# Fitting a nanobody to a Streptomyces monooxygenase

An arginine stands on a helix of the target, a positive charge beside a largely nonpolar patch of helix and strand. The target is an antibiotic biosynthesis monooxygenase from Streptomyces, and the binder is a nanobody. Every structure and outcome here is computed, and none has been checked by experiment.

Target sequence: MIVLVNVFQVRRSTAEFEREFARAAECMRAQPGFLHHRLLRSLGTGSTYVNVAEWQDEQSLRDALARPEVTERLRPLAAFATGRPTVCRPVLDGSPLEV

Starting nanobody: EVQLVESGGGLVQPGGSLRLSCAASGRTISTLNMAWYRQAPGKGRELVAGITVGGSTGYADSVKGRFTISRDNAKNTLYLQMNSLRPEDTAVYYCVAVDDPEIEDVLLFVFAKSYWGQGTLVTVSS

Predicted complex (target, then binder):
């Protein structure tokens, strides 16, 4: 399991970004190997978003991003925000400590 | 701001070759990740080839072994050498400058701020 972490700086309407992101996310959620995602919005300025997306493996993510229909759904996001993607593997996972 | 002008498209027979050029202005391409995308009739745009600031290259499976991306920093120009052309390579080809040098995988370029040329038409037909 790998994680795509994508930090977006929203330049325009945040409401429009969230709607456009939801459309793009529907496409990604339909791809083989997609597991889970969560789009987070910063509490401070409210213009920074972080998408945390879990994929079965790196090949599944690469296959999805290589498809033209995926590219066409993702490309409109650039009108609203600049993304900074990083592909990660988990190295530490923690739950609340119990006494 | 980056302006990109593609050239070198045209009509070519199957099995033929073309070399696309992309002249950049406004910024030096040595600091940018660069790519070629294409759009076939009635389809979405797809990555064809990309080259990172560090010189690493990536290719779509459909063109691997037939196309070569390169850049000439002195001329501020990106190239795509296309060999063994097939009818399915028919498309408008777009030069793209990607303003995030931290991205190492060309397939992630779609998320970053980018500048697009107007495209050049390549038609592969007998």
């Amino acid at each position: 399991m790998i994680v795509l972490v994508n930090v977006f700086q929203v330049r325009r309407s945040t409401a429009e970004f969230e709607r456009e992101f939801a459309r793009a996310a529907e496409c990604m959620r339909a791809q083989p190997g997609f597991l889970h995602h969560r789009l987070l919005r910063s509490l401070g300025t409210g213009s920074t978003y972080v998408n945390v997306a879990e994929w079965q493996d790196e090949q599944s993510l690469r296959d999805a991003l290589a498809r033209p229909e995926v590219t066409e759904r993702l490309r409109p996001l650039a009108a609203f925000a600049t993304g900074r993607p990083t592909v990660c593997r988990p190295v530490l996972d923690g739950s609340p400590l119990e006494v | 701001e980056v302006q990109l002008v593609e050239s070198g498209g045209g009509l070519v027979q199957p099995g033929g070759s073309l070399r696309l050029s992309c002249a950049a202005s406004g910024r030096t391409i040595s600091t940018l990740n660069m790519a070629w995308y294409r759009q076939a009739p009635g389809k979405g745009r797809e990555l064809v080839a990309g080259i990172t600031v560090g010189g690493s290259t990536g290719y779509a499976d459909s063109v691997k072994g037939r196309f070569t991306i390169s850049r000439d920093n002195a001329k501020n120009t990106l190239y795509l050498q296309m060999n063994s052309l097939r009818p399915e390579d028919t498309a408008v080809y777009y030069c793209v400058a990607v303003d995030d040098p931290e991205i190492e995988d060309v397939l992630l370029f779609v998320f970053a701020k980018s500048y697009w040329g107007q495209g050049t038409l390549v038609t592969v037909s007998s």

Numbering is sequential along each chain, with no antibody scheme applied. Residues from 100 upward belong to the binder, and lower numbers belong to the target unless marked otherwise.

At the start, the binder's third complementarity-determining loop, CDR3, supplies most of the contact. The binder's framework residues Tyr37, Arg45 and Trp116 also rest against the target helix bearing Thr71, Glu72 and Arg75. Each round makes one or two CDR3 swaps in the parent, the best design so far, and is judged against it. Swaps carry forward only when they improve the prediction.

## Round 1: aspartate 100 to isoleucine, aspartate 105 to tryptophan

What happens when two acidic side chains become hydrophobic?

Result: Predicted affinity falls sharply. In the parent, Asp100 grazes Gly83 and Arg84, while Asp105 forms a salt bridge with Arg62 near the like-charged Glu58. The variant cannot be placed reliably on the target, and the two swaps cannot be judged separately.

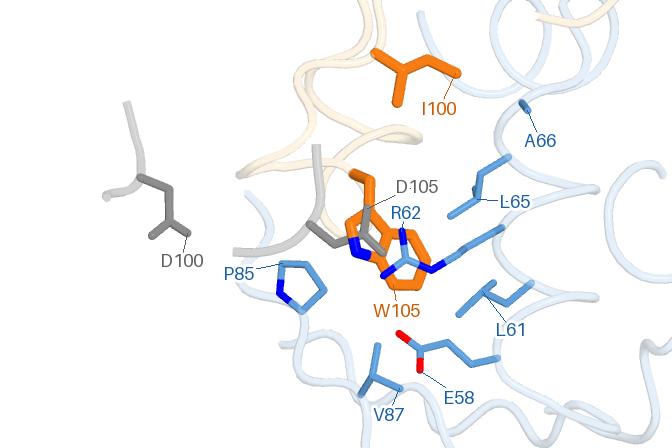
Aspartate 100 to isoleucine and aspartate 105 to tryptophan, with old side chains gray, new ones orange, and target residues including Glu58, Arg62 and Pro85 blue. Dashes in these pictures mark polar contacts in a single prediction; a bond that most other predictions lack is treated as absent in the text.

## Round 2: leucine 107 to threonine, leucine 108 to tyrosine

How do hydroxyl-bearing side chains fare in place of two leucines?

Result: The variant is predicted to bind far worse. Leu107 lies against Arg62, Leu65 and Ala66; threonine hydrogen-bonds to Arg62 but loses Ala66. Leu108 covers Leu65, Pro85 and Val87; tyrosine trades Pro85 for Leu61. The new bond probably cannot repay the lost nonpolar contact.

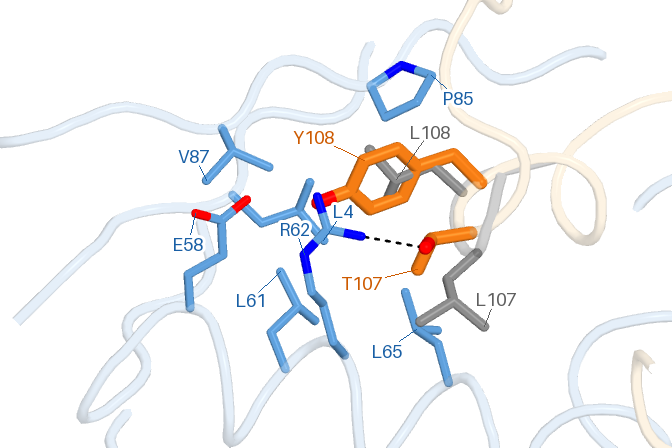
Leucine 107 to threonine and leucine 108 to tyrosine, with the target's Leu61, Arg62, Leu65 and Val87.

## Round 3: aspartate 105 to tyrosine

What does an aromatic ring at 105 do alone?

Result: The design comes out far behind in the prediction. It has no dependable bound arrangement, and this time a single swap is responsible. Tyrosine cannot form the salt bridge with Arg62, and its bulk may also disturb the loop.

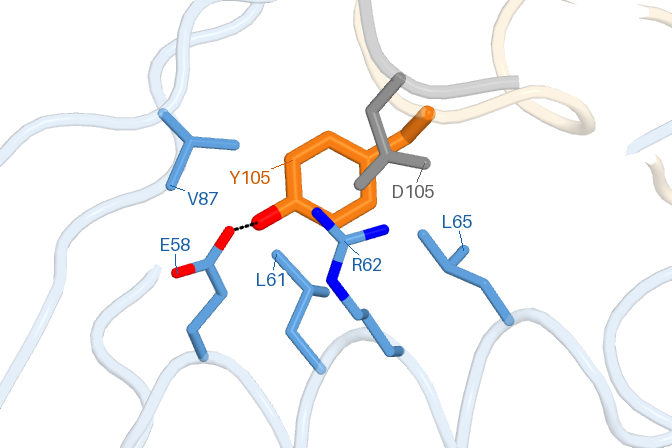
Aspartate 105 to tyrosine, with the target's Glu58, Leu61 and Arg62.

## Round 4: isoleucine 103 to tryptophan, phenylalanine 111 to threonine

What follows from adding one aromatic side chain and removing another?

Result: The modelled interaction gets much weaker. Ile103 touches Pro85, while Phe111 nestles among Leu4, Asn6, Phe8, Leu65, Leu74 and Pro85. The variant finds no trustworthy placement. Losing that ring is a plausible cause, though this pair cannot establish it.

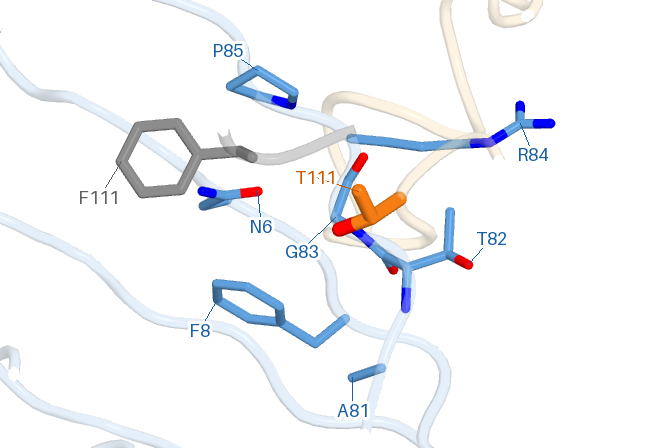
Phenylalanine 111 to threonine, with the variant laid onto the parent's pose near the target's Asn6, Phe8 and Pro85.

## Round 5: aspartate 100 to threonine, aspartate 105 to glutamate

How does the loop respond if both positions stay polar?

Result: Predicted affinity drops steeply. Glutamate keeps the charge that pairs with Arg62, yet no reliable complex emerges. Side-chain length may matter at 105, or threonine may be unwelcome at 100, near Gly83 and Arg84.

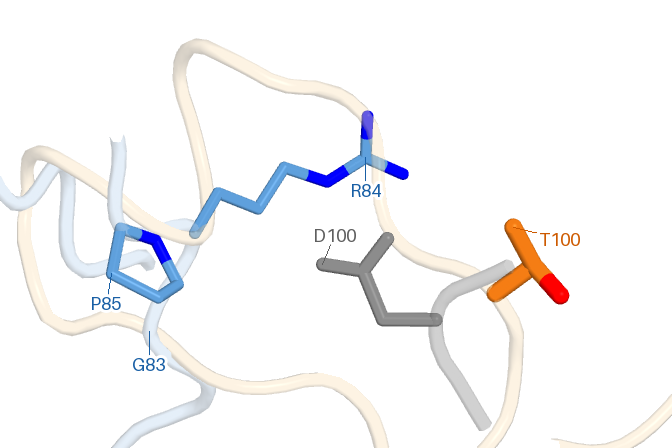
Aspartate 100 to threonine, with the variant overlaid on the parent's pose beside the target's Gly83, Arg84 and Pro85.

## Round 6: alanine 112 to valine

What does a little more bulk at 112 do?

Result: This variant is predicted to bind worse. Ala112 brushes Gly83, and valine adds only glancing contact with Thr82 and Pro85. These contacts do not explain the loss.

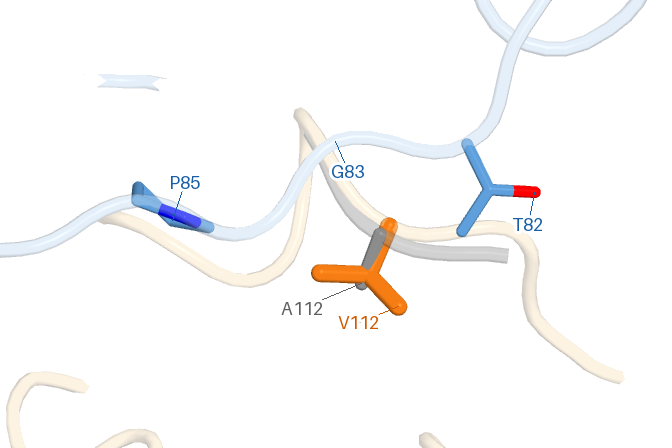
Alanine 112 to valine, with the target's Thr82, Gly83 and Pro85.

## Round 7: leucine 108 to phenylalanine

How does a nonpolar ring compare with leucine here?

Result: Predicted affinity is about unchanged, so leucine stays. Phenylalanine meets the same Leu65, Pro85 and Val87. Gains and losses elsewhere may cancel: Phe111, for example, picks up contact with Gly83 but leaves Leu4.

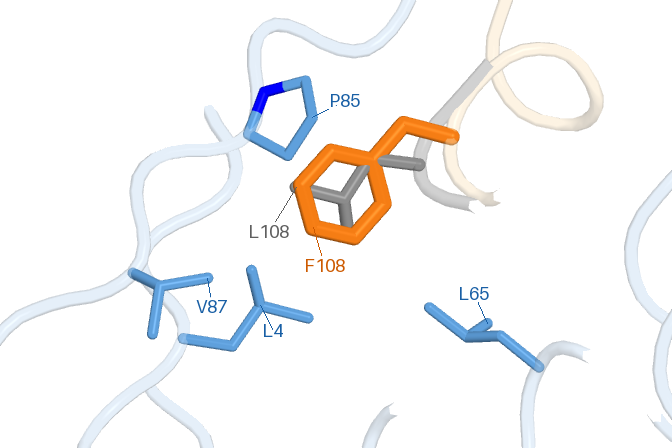
Leucine 108 to phenylalanine, with the target's Leu65, Pro85 and Val87.

## Round 8: valine 110 to proline

What happens when the backbone is constrained at 110?

Result: The modelled interaction weakens greatly. Valine rests on Leu74, whereas proline meets Thr71. Leu107 also loses Ala66 and Phe111 loses Asn6, suggesting that proline, with its rigid ring and missing amide hydrogen, distorts the surrounding loop.

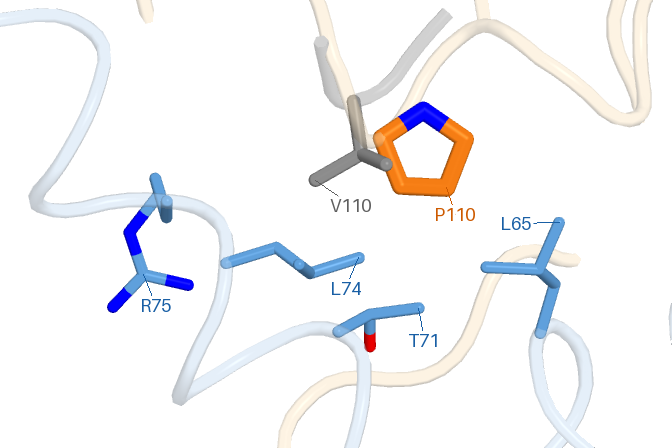
Valine 110 to proline, with the target's Thr71 and Leu74.

## Round 9: leucine 107 to tryptophan, alanine 112 to glutamine

What comes of enlarging both side chains?

Result: The variant comes out about level in the prediction, and neither swap is kept. Tryptophan retains leucine's partners, Arg62, Leu65 and Ala66. Glutamine turns a faint touch on Gly83 into a hydrogen bond to its backbone, while the Asp105 salt bridge disappears. Opposing effects could be hidden in the tie.

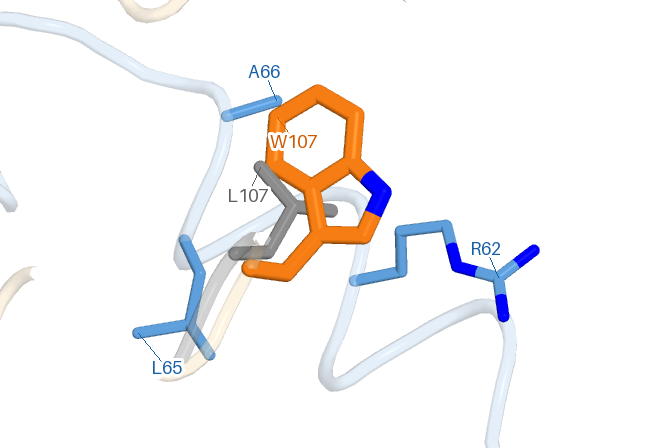
Leucine 107 to tryptophan, with the target's Arg62, Leu65 and Ala66.

## Round 10: phenylalanine 111 to threonine

How does this swap fare with Ile103 left intact?

Result: The design is predicted to bind far worse. As in round 4, it cannot be positioned with confidence, so this swap suffices for the damage. Small, polar threonine presumably cannot fill the mostly hydrophobic pocket that the ring occupies.

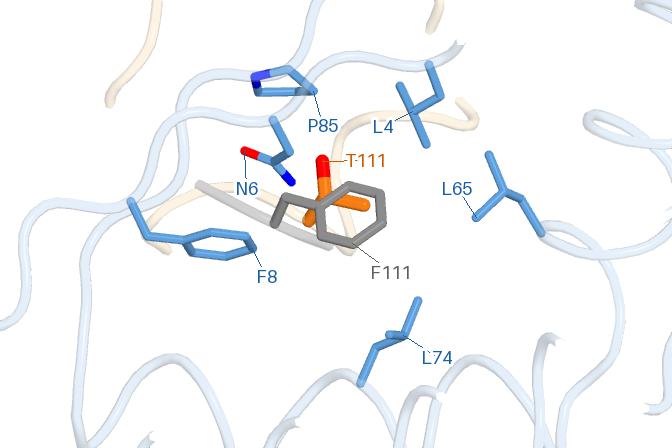
Phenylalanine 111 to threonine, among the target's Leu4, Asn6, Phe8, Leu65, Leu74 and Pro85.

## Round 11: leucine 107 to aspartate, lysine 113 to glutamate

What do two new acidic residues do?

Result: Predicted affinity falls a long way. Asp107 forms a salt bridge with Arg62 and keeps Leu65, but gives up leucine's packing against Arg62 and Ala66. Glu113 only skims Thr82, as lysine does, plus Arg11. Charge pairing seems a poor substitute for packing at 107, although either swap could contribute.

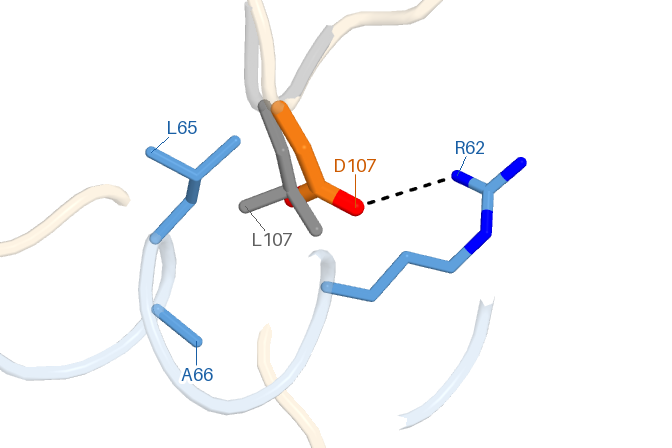
Leucine 107 to aspartate, with the target's Arg62, Leu65 and Ala66.

## Round 12: leucine 107 to tryptophan

What does tryptophan do when Ala112 is unchanged?

Result: It comes out ahead in the prediction, and this design becomes the parent. The partners remain Arg62, Leu65 and Ala66, which the broad indole ring probably covers more fully. By comparison, Gln112 appears to offset this gain in round 9. Asp105 loses both its salt bridge and its unfavorable closeness to Glu58, so its value may extend beyond that bridge.

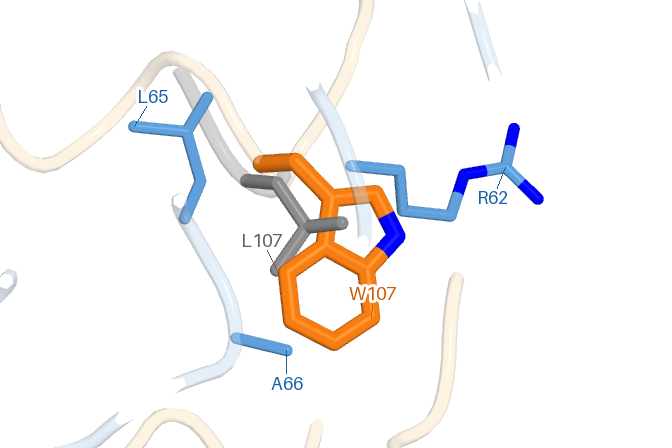
Leucine 107 to tryptophan, beside the target's Arg62, Leu65 and Ala66.

## Round 13: valine 110 to proline

How does proline fare with Trp107 in place?

Result: Once more, the modelled interaction gets much weaker. Valine touches Thr71 and Leu74 in this parent, and proline keeps only Leu74. A new salt bridge between Glu102 and Arg84 does not rescue it. Two setbacks with different contacts suggest a backbone problem.

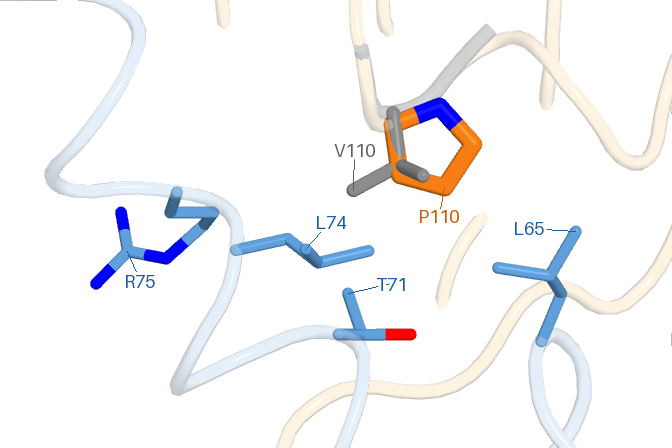
Valine 110 to proline, beside the target's Thr71, Leu74 and Arg75.

## Round 14: aspartate 100 to tyrosine, tryptophan 107 to valine

What if position 100 grows while 107 shrinks?

Result: The variant lands far behind in the prediction. The binder shifts on the target, and neither new side chain holds a lasting contact. Losing tryptophan's coverage of Arg62, Leu65 and Ala66 is a likely contributor, but tyrosine may share the blame.

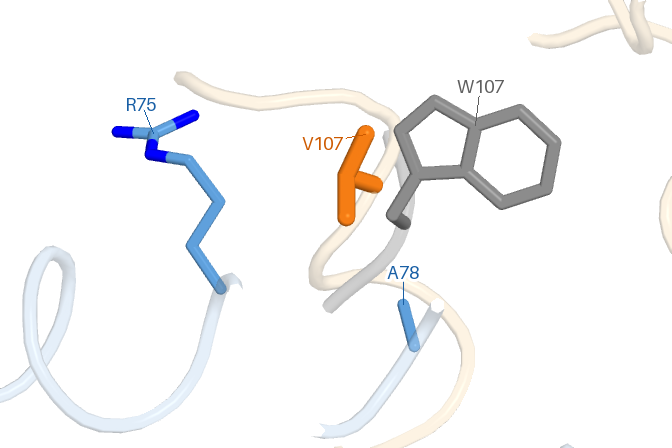
Tryptophan 107 to valine, with the parent laid onto the new pose and the target's Arg75 and Ala78 drawn.

## Round 15: leucine 108 to alanine, lysine 113 to tyrosine

What follows from trimming 108 and making 113 aromatic?

Result: Predicted affinity plunges. No credible bound arrangement remains. In the parent, Leu108 sits on Pro85 and Val87 while Lys113 hardly reaches Thr82, so removing leucine is the likelier cause, though it is not tested alone.

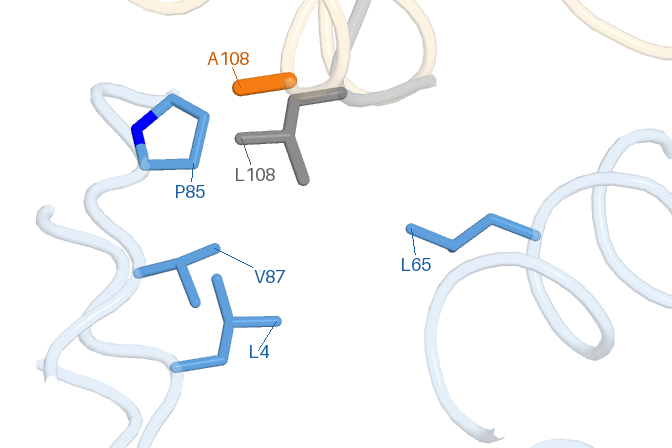
Leucine 108 to alanine, with the target's Leu65, Pro85 and Val87.

## Round 16: serine 114 to asparagine

How does an amide compare with a hydroxyl at 114?

Result: The design is predicted to bind about as well as the parent, which keeps serine. Neither side chain engages the target consistently, in keeping with the tie, although Val110 loses contact with Thr71.

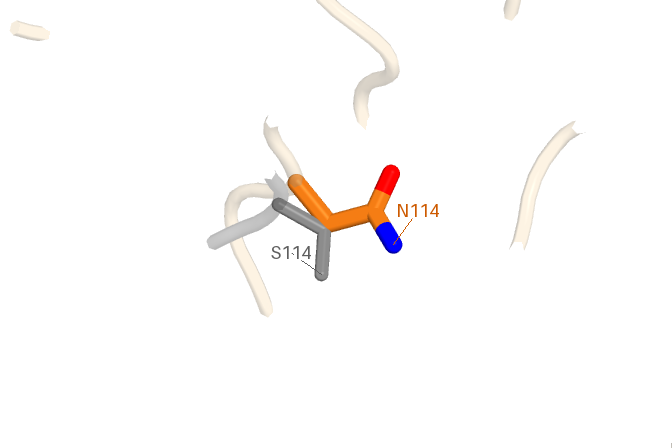
Serine 114 to asparagine, with no target residue close enough to draw.

## Round 17: aspartate 100 to asparagine, valine 110 to isoleucine

What comes of removing a charge and adding a carbon?

Result: Predicted affinity rises, and both swaps enter the parent. Asn100 grazes Gly83 and Arg84 just as aspartate does. Ile110 keeps Leu74 and exchanges Thr71 for Arg75, while the binder's Arg45 gains a backbone hydrogen bond with Thr71. Isoleucine may fit the helix more snugly, but neither swap can be credited alone.

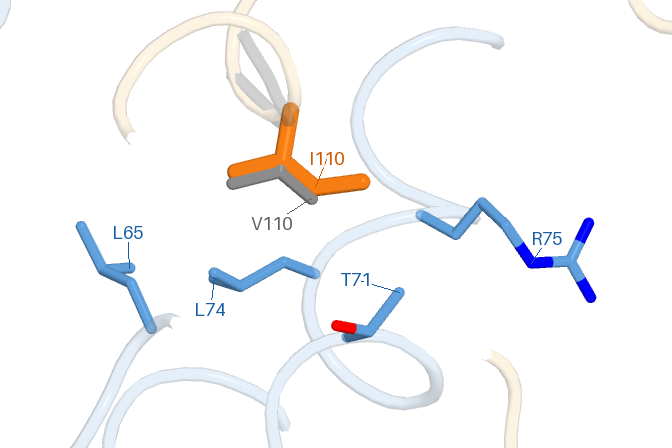
Valine 110 to isoleucine, with the target's Thr71, Leu74 and Arg75.

## Round 18: lysine 113 to alanine, serine 114 to asparagine

How does asparagine at 114 fare beside a smaller, uncharged neighbor?

Result: The modelled interaction gets stronger, and both swaps carry forward. Position 113 moves its light touch from Thr82 to Ala78. Where serine has no stable partner, Asn114 hydrogen-bonds to Thr82 and the backbone of Ala78. Asn100 also bonds to the Gly83 backbone, and Ile110 gains Thr71. Since asparagine makes little difference in round 16, removing lysine may let the loop settle closer, though the parent has also changed.

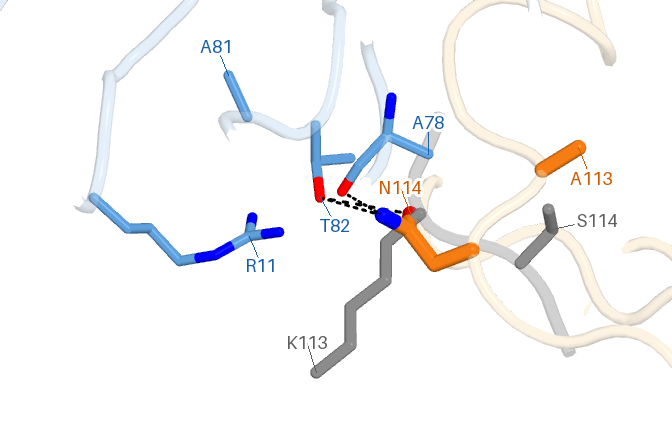
Lysine 113 to alanine and serine 114 to asparagine, with the target's Arg11, Ala78 and Thr82.

## Round 19: asparagine 114 to threonine

What does a shorter, branched polar residue do here?

Result: Predicted affinity holds roughly steady, and Asn114 stays. Threonine loses both hydrogen bonds and merely brushes Ala78 and Thr82. Those bonds therefore seem to add little, which points tentatively to Ala113 for the preceding gain.

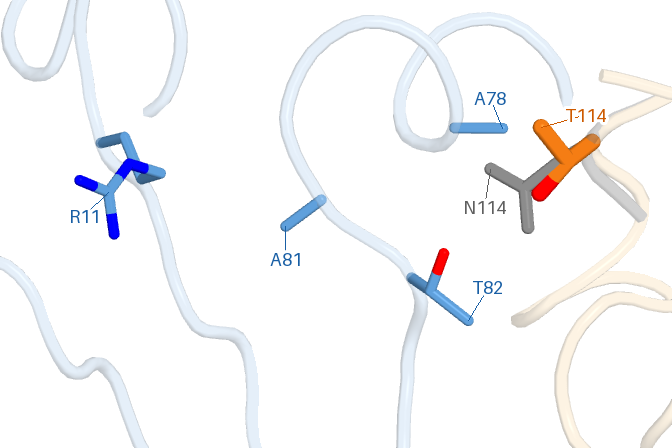
Asparagine 114 to threonine, with the target's Ala78 and Thr82.

## The resulting nanobody

The best design is the parent from round 18, which is predicted to bind far better than the start and has a confidently modelled interface. It carries aspartate 100 to asparagine, leucine 107 to tryptophan, valine 110 to isoleucine, lysine 113 to alanine and serine 114 to asparagine.

Final sequence: EVQLVESGGGLVQPGGSLRLSCAASGRTISTLNMAWYRQAPGKGRELVAGITVGGSTGYADSVKGRFTISRDNAKNTLYLQMNSLRPEDTAVYYCVAVDNPEIEDVWLFIFAANYWGQGTLVTVSS

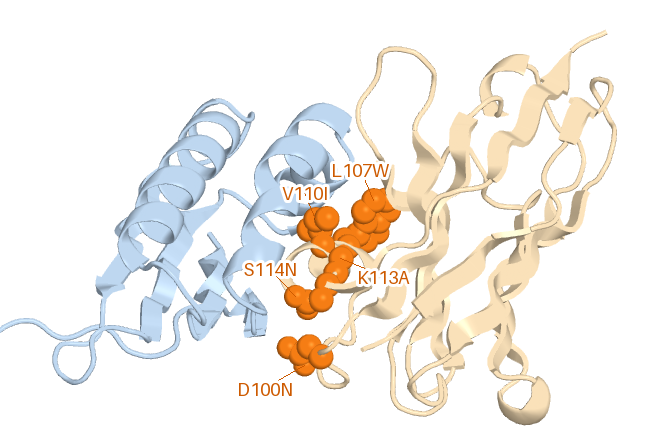
The whole final complex, with the target pale blue, the binder pale orange and side chains that differ from the start as orange spheres.

## What this target wants from a binder

The predictions favor a hydrophobic CDR3 face built around Phe111, whose ring sits among Leu4, Asn6, Leu65, Leu74 and Pro85 while its backbone hydrogen-bonds to that of Gly83. They favor tryptophan at 107 across Arg62, Leu65 and Ala66, and leucine or phenylalanine at 108 over Pro85 and Val87. Position 110 suits a branched aliphatic residue such as isoleucine, against the same helix that the binder's framework touches.

Around this core, they favor aspartate at 105, which again pairs with Arg62 in the final model, and alanine at 112. Asparagine at 100 and alanine at 113 each belong to a successful pair of swaps, while 114 accepts several small polar residues.

The predictions argue against proline at 110, aromatic residues at 105 and a small polar residue at 111. Shrinking 107 or 108 also looks costly, though that evidence comes from paired swaps. Throughout, an extra hydrogen bond or salt bridge is a poor guide to predicted affinity, especially when nonpolar packing is given up to make it.